Biochemist: The target is a putative endonuclease from Bacteroidota, possibly just one domain of it. Its sequence is: MYFVYIIFSTSHHRYYIGQTQDFDDRIIRHNSGYEKSTFPYRPWVLKCLITKTSRSEAMLLEKKLKNLNKQRLEMFIEKYGGRDEA

The starting design is a 91-residue minibinder: GKLAKAKKKNPDIIYPPPTEESSRETLRALQEVSLKRYLENGYSSPEELLNAFLDYLGDDFVMSESQYSALVAFIRAIFEKGPDYARRLLQ

Backbone model:
Amino acid sequence: MYFVYIIFSTSHHRYYIGQTQDFDDRIIRHNSGYEKSTFPYRPWVLKCLITKTSRSEAMLLEKKLKNLNKQRLEMFIEKYGGRDEA
Amino acid sequence: GKLAKAKKKNPDIIYPPPTEESSRETLRALQEVSLKRYLENGYSSPEELLNAFLDYLGDDFVMSESQYSALVAFIRAIFEKGPDYARRLLQ
Repeated sequence: MYFVYIIFSTSHHRYYIGQTQDFDDRIIRHNSGYEKSTFPYRPWVLKCLITKTSRSEAMLLEKKLKNLNKQRLEMFIEKYGGRDEA
Repeated sequence: GKLAKAKKKNPDIIYPPPTEESSRETLRALQEVSLKRYLENGYSSPEELLNAFLDYLGDDFVMSESQYSALVAFIRAIFEKGPDYARRLLQ
């Protein structure tokens, strides 16, 4: 299974979109400072987690989400997310 | 500028450094998903598959001109060679 996630920086009000096969590990790494691009913006909280059965579909969704403006990204989160868990 | 359909970066999103094989990986993902759709649906022409796939991706999905051209050529090749060829590509 492949997870596409949207996380939010509560301190800087920024989003990060990524993909992983293990979200529990990935969010710990973001919040522990092991990820250079997200390190300055800790802490991160989950806003949306979407499961895909193929890596290719997860990659296409990730790319689409990265191109959304703020309004459309927040509409997506409202429709498909808003939970700490899938 | 470059492919004029490309949206500028959203300042509310943190982007990872572009040091990965992202462009080639995106094209491979486009090809793989379009290939699966070809095999799972009864499209009658390359144009029908392409249009349906672009609708699936949505107006907000951005690809380069070279990615688009490669995708079109790939879809045309699938129809030219048929489903046995397409199934072998998925393996």

How does it sit?

Structural biologist: An early binder loop runs along a target strand, with Asp12 and Ile14 making backbone hydrogen bonds to the target's Tyr15. The binder's first helix lies against the target helix bearing Ser56, Met59 and Leu60, and binder Leu57 and Phe61 also reach Leu60. Every structure and outcome here is a computed prediction, with no laboratory measurement behind it.

Biochemist: The first design combines K7Y, A29H, E32Y and D60E. What do the original residues touch?

Structural biologist: Lys7 grazes the target's Asn67, Ala29 rests on its Ser56 and Leu60, Glu32 hydrogen-bonds to its Ser56, and Asp60 meets its Leu68. The design ranks worse, with no reliable placement. Larger rings at 29 and 32 may crowd the target helix, but no single change can be blamed.

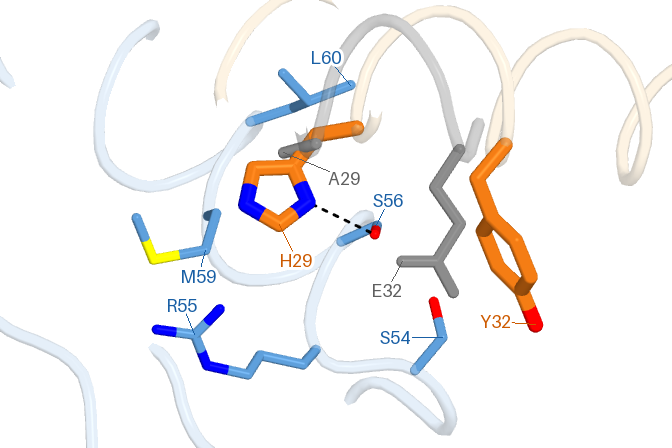
A29H and E32Y near target Ser56, Met59 and Leu60, with old side chains gray, new ones orange and target residues blue. These views use one predicted model apiece and draw its polar contacts as dashes; the text goes by what most predictions agree on, which may be fewer bonds.

Biochemist: What about E25P?

Structural biologist: Glu25, in the first helix, lies against the target's Met59. With proline the design ranks far worse and has no dependable pose. Proline can strain a helix, though simply losing the glutamate may be enough.

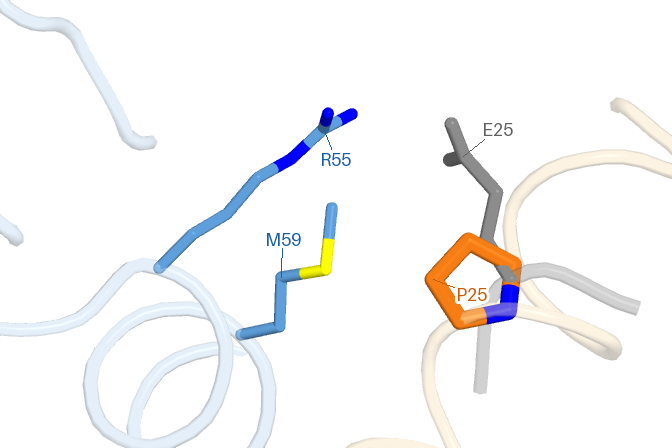
E25P beside target Arg55 and Met59.

Biochemist: And E25I, at that same contact with Met59?

Structural biologist: It too is expected to be a much weaker binder, and its position is uncertain. A hydrophobic side chain might seem a natural partner for methionine, but the two results suggest that glutamate's flexible reach or its charge matters.

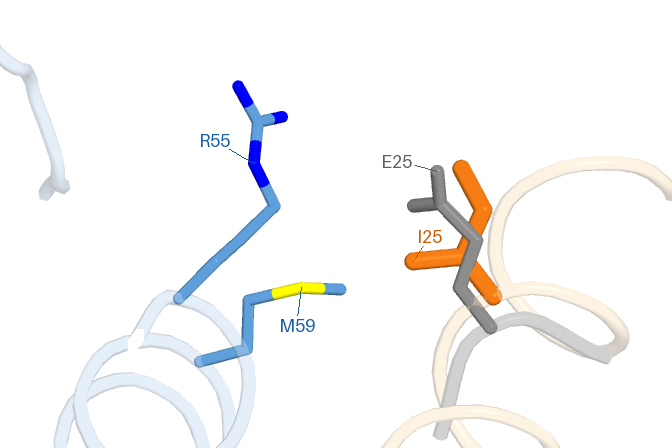
E25I beside target Arg55 and Met59.

Biochemist: How do P11A and D55N do together?

Structural biologist: Pro11, in the early loop, hydrogen-bonds through its backbone to the target's Arg14. Asp55, in the second helix, has no consistent target contact. The pair ranks better, and both changes enter the best design so far. Ala11 keeps the backbone bond and Asn55 gains no partner, so the contacts don't explain the improvement.

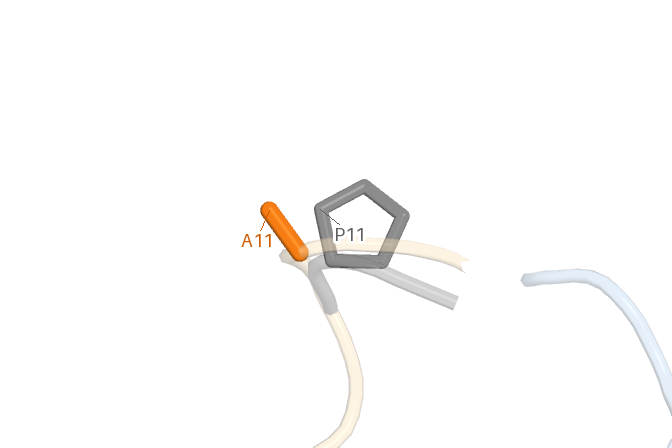
P11A, with no target residue near enough to draw.

Biochemist: Building on that, what does G58P do?

Structural biologist: Gly58, in the loop after the second helix, only brushes the target's Lys64. The design ranks far worse and cannot be placed reliably. Glycine allows backbone angles that proline forbids, so the change may distort the loop carrying binder Asp60 and Phe61.

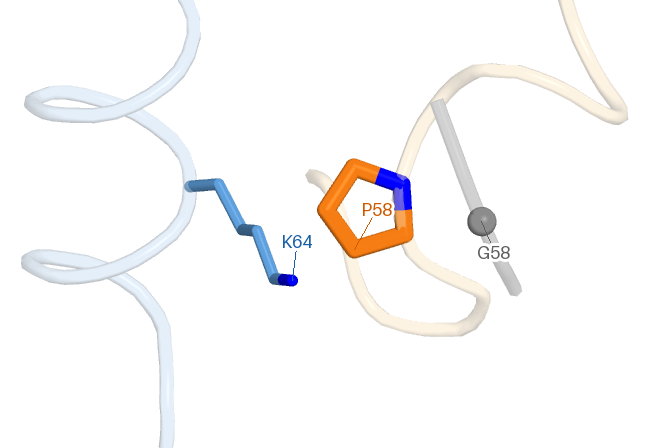
G58P near target Lys64.

Biochemist: And D12V?

Structural biologist: Asp12 pairs its backbone with the target's Tyr15 and rests against its Lys70. The ranking is about the same, so the change isn't kept. Yet the pose shifts. Val12 has no stable contact, binder Ile13 leaves the target's Leu73, and binder Ile14 loses its hold on the target's Tyr15 and Tyr16. Apparently this exact strand pairing is not indispensable.

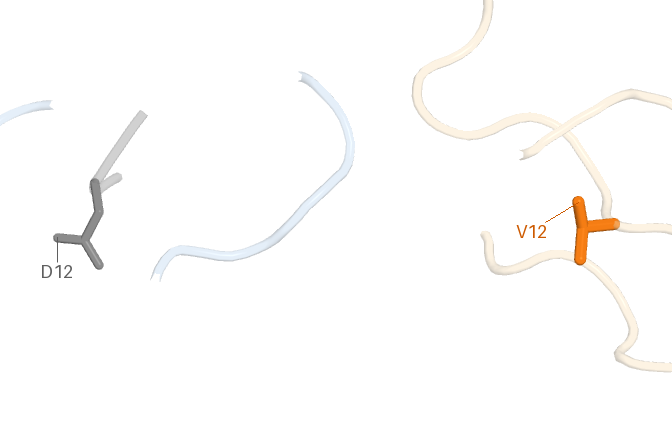
D12V, with the old binder laid onto the new pose and no target residue near enough to draw.

Biochemist: What happens with L30M and Y56F?

Structural biologist: Leu30, in the first helix, sits on the target's Leu60. Tyr56, in the second, hydrogen-bonds to the target's Glu57 in the best design so far. This pair ranks worse. Met30 still meets Leu60, and binder Phe53 now packs there too, but Phe56 hardly reaches Glu57. The missing hydroxyl is a plausible cause, though this design doesn't isolate it.

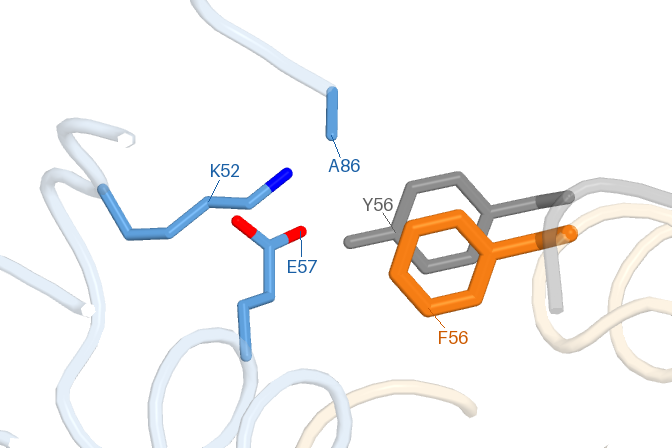
Y56F near target Lys52, Glu57 and Ala86.

Biochemist: How about D12S with E32L?

Structural biologist: Asp12 contacts the target's Tyr15 and Lys70, and Glu32 hydrogen-bonds to its Ser56. A weaker binder is expected. Ser12 makes no lasting contact, while Leu32 touches Ser56 but cannot hydrogen-bond through its side chain. Since valine at 12 is tolerated, I suspect position 32, without proof.

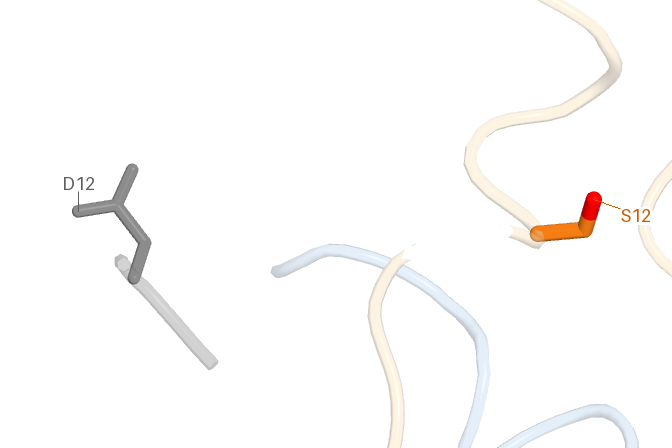
D12S, with the old binder laid onto the new pose and no target residue near enough to draw.

Biochemist: Take K9S, T26F, L39R and Y56K together.

Structural biologist: Lys9 and Leu39 have no regular target partners. Thr26 leans on the target's Lys63, and Tyr56 bonds to its Glu57. The design ranks far worse, and no trustworthy pose emerges. Phenylalanine may be too bulky at 26, or losing tyrosine may hurt, but the effects can't be separated.

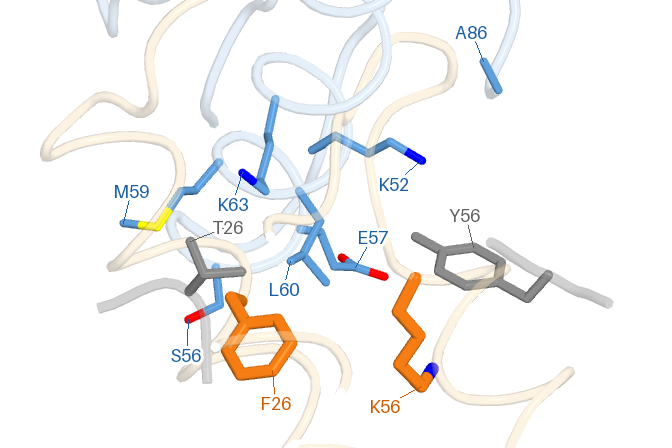
T26F and Y56K, laid onto the earlier design's pose, near target Glu57, Met59, Leu60 and Lys63.

Biochemist: What does P16D do?

Structural biologist: Pro16, in the early loop, lightly touches the target's Tyr16 and Lys66. The design ranks about level with the best design so far, which stays. Asp16 hydrogen-bonds to the target's Tyr16 and Ser37, and other contacts appear, including binder Val62 against target Asn67. Perhaps stripping water from the charge costs what the new bonds repay.

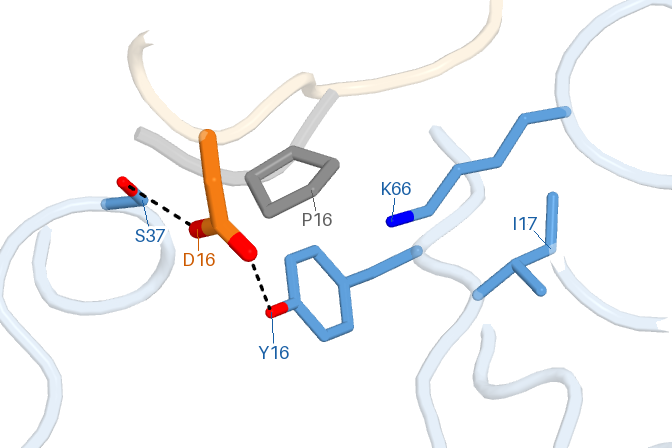
P16D among target Tyr16, Ile17, Ser37 and Lys66.

Biochemist: And F61S?

Structural biologist: Phe61, in the later loop, lies across the target's Leu60, Lys63 and Lys64. With serine, the design is expected to be a far weaker binder and has no settled pose. The ring probably covers the leucine and the hydrocarbon stems of both lysines, which a small polar side chain cannot do.

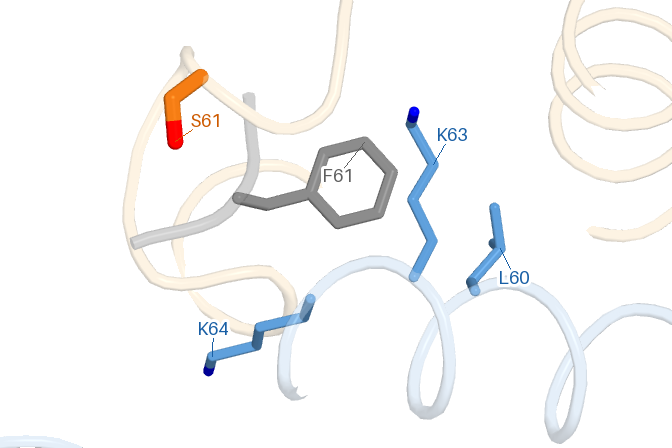
F61S, laid onto the earlier design's pose, beside target Leu60, Lys63 and Lys64.

Biochemist: What about K36Q with F53L?

Structural biologist: Lys36, in the first helix, skims the target's Ser54, and Phe53, in the second, skims its Leu60. Together the changes rank worse. Gln36 hydrogen-bonds to Ser54, and new polar contacts include a salt bridge from binder Arg37 to target Glu57. However, Leu53 loses touch with the target, binder Phe61 leaves Leu60, and binder Leu57 loses its backbone bond to target Lys64. The polar gains may not make up for looser packing.

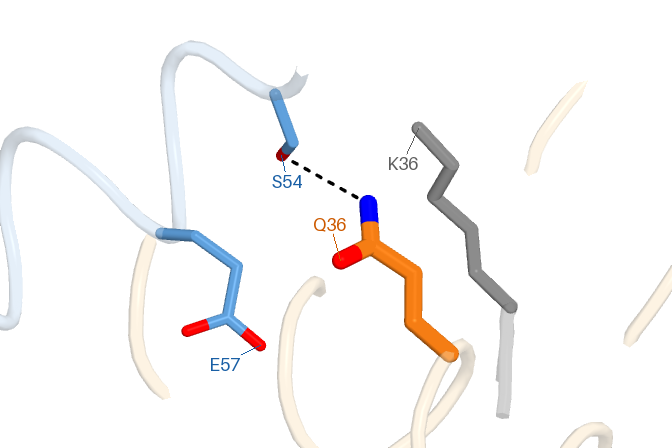
K36Q near target Ser54 and Glu57.

Biochemist: What does Y56F do alone?

Structural biologist: It removes just the hydroxyl that bonds to the target's Glu57, and the design ranks worse. Phe56 keeps no consistent target contact. That suggests the hydrogen bond helps here, and its loss could account for the earlier result with L30M.

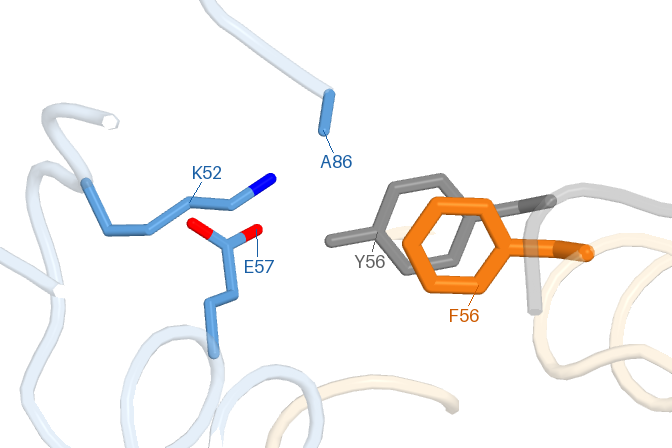
Y56F on its own, near target Lys52, Glu57 and Ala86.

Biochemist: And L30A with Y56L?

Structural biologist: Leu30 contacts the target's Leu60, and Tyr56 its Glu57. This design ranks far worse, with no convincing placement. Leucine also lacks the hydroxyl, and alanine probably leaves a gap over Leu60, so the losses may compound.

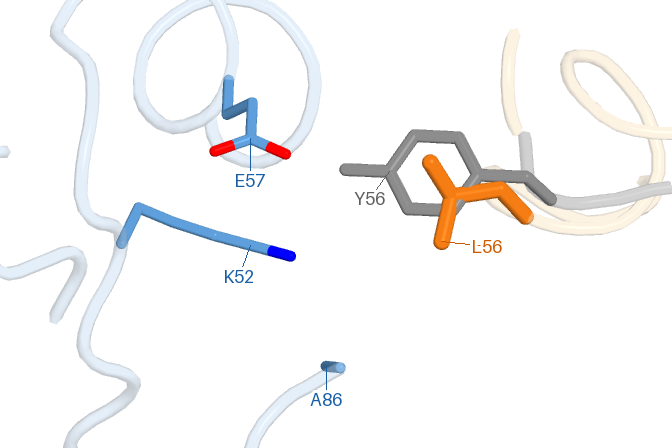
Y56L, laid onto the earlier design's pose, near target Lys52, Glu57 and Ala86.

Biochemist: How do I13V, P16V, P18E and T26V fare?

Structural biologist: Ile13 packs against the target's Ile17 and Leu73, Pro16 grazes its Tyr16 and Lys66, Pro18 has no firm partner, and Thr26 meets its Lys63. The combination is expected to be a stronger binder and becomes the best design so far. Glu18 forms a salt bridge with Lys63, Val13 moves onto the target's Tyr15, and binder Val62 gains target Asn67. Val16 and Val26 touch only lightly. The charge pair is an attractive explanation, but all four changes arrive together.

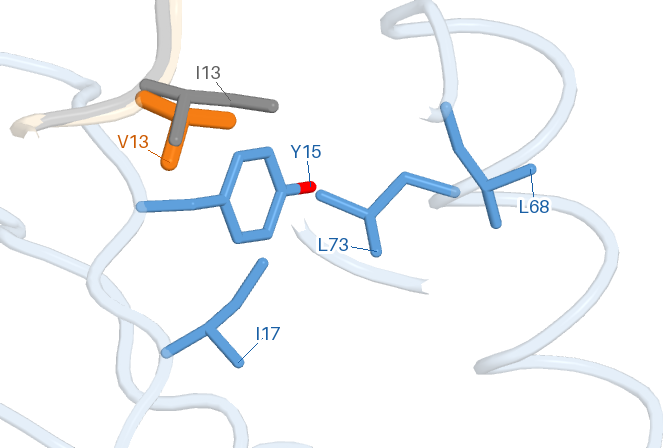
I13V among target Tyr15, Ile17, Leu68 and Leu73.

Biochemist: From there, what about N10R, A29F, Y56H and D60G?

Structural biologist: Asn10 hydrogen-bonds to the backbone of the target's Leu68 and touches its Asn69. Ala29 sits against its Ser56, Met59 and Leu60, while Tyr56 now only brushes its Glu57. Asp60 meets the target's Leu68 and forms a salt bridge with its Arg72. The design ranks far worse and lacks a reliable pose. Crowding at 29 and losing that salt bridge are both plausible causes.

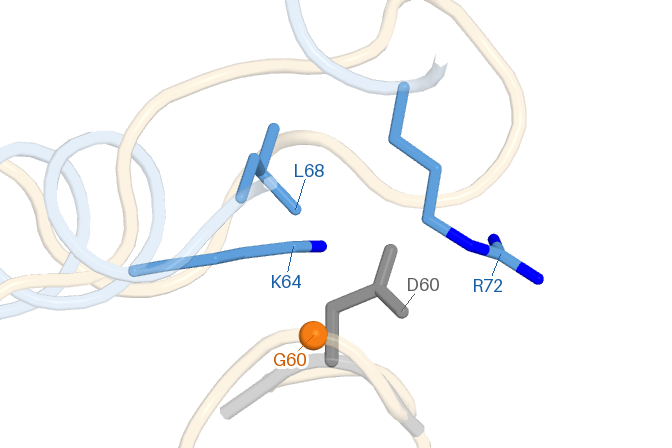
D60G, laid onto the earlier design's pose, near target Lys64, Leu68 and Arg72.

Biochemist: And E32D?

Structural biologist: Glu32 hydrogen-bonds to the target's Ser56. Shortening it leaves the ranking essentially unchanged, so glutamate stays. Asp32 keeps that bond, although binder Tyr15 loses its bond to target Lys66, and binder Lys36 its salt bridge to target Glu57. Either carboxylate seems to suit the serine.

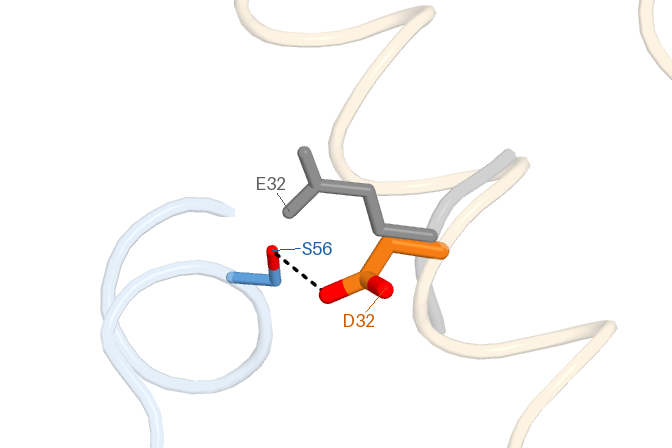
E32D beside target Ser56.

Biochemist: What about A11P, restoring the original residue?

Structural biologist: Ala11 has a backbone hydrogen bond to the target's Arg14. The design with proline ranks better and is carried forward. Pro11 only grazes Arg14, while binder Asp12 replaces Val13 in packing against the target's Tyr15 and comes near the like-charged target Glu74. Those contacts offer no clear explanation. Proline may steady the altered loop, and the earlier gain may have come from D55N.

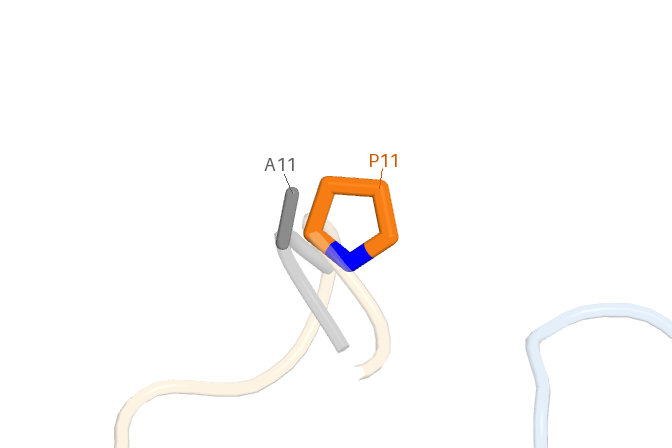
A11P, with no target residue near enough to draw.

Biochemist: How about V16T, E25Q, E32T and D60N?

Structural biologist: Val16 rests on the target's Tyr16 and Glu25 on its Met59. Glu32 bonds to its Ser56, and Asp60 contacts its Leu68 and Arg72. A much weaker binder is expected, with no clear pose. Three negative charges disappear, including the one paired with Arg72, which may poorly suit a site rich in lysine and arginine. Individual effects remain unknown.

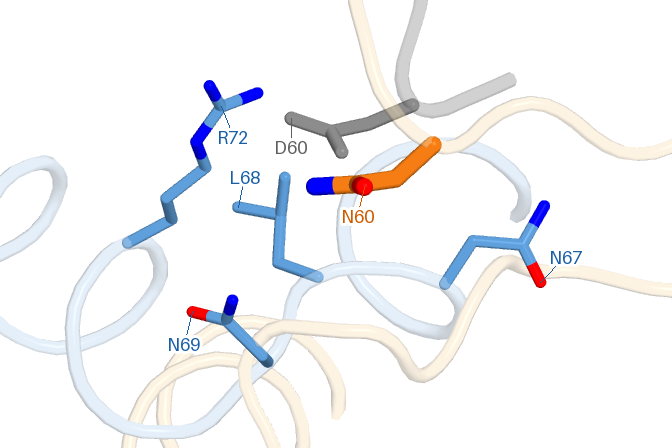
D60N, laid onto the earlier design's pose, near target Asn67, Leu68, Asn69 and Arg72.

Biochemist: Which design is best overall?

Structural biologist: The one with Pro11 restored, which carries I13V, P16V, P18E, T26V and D55N. It ranks far better than the start, and its interface is confidently predicted. Its sequence is: GKLAKAKKKNPDVIYVPETEESSREVLRALQEVSLKRYLENGYSSPEELLNAFLNYLGDDFVMSESQYSALVAFIRAIFEKGPDYARRLLQ

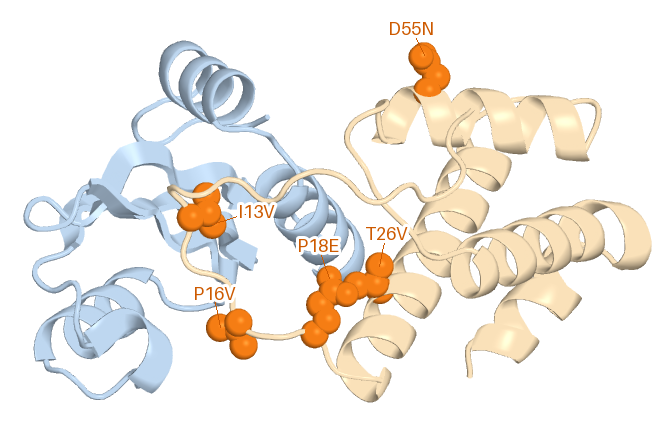
The final complex, with the target pale blue, the binder pale orange and side chains that differ from the start as orange spheres.

Biochemist: So what does this target want from a binder?

Structural biologist: The predictions favor hydrophobic cover for the target's Leu60, from binder Phe61, Leu30, Val33 and a small Ala29. Around that they favor acidic binder residues: Glu25 by target Met59, glutamate or aspartate at 32 for Ser56, Glu18 for Lys63, and Asp60 for Arg72. The evidence for positions 18, 29, 30 and 60 comes only from combined changes. In the final design, binder Asp12 and Ile14 also pair their backbones with the target's Tyr15, though that loop tolerates some rearrangement.

They favor keeping the binder's Tyr56 hydroxyl and Gly58. They disfavor shrinking Phe61 to serine, putting proline at 25 or 58 or isoleucine at 25, and, less certainly, adding bulk at 29 or removing several acidic side chains at once. Extra hydrogen bonds alone do not ensure stronger predicted binding.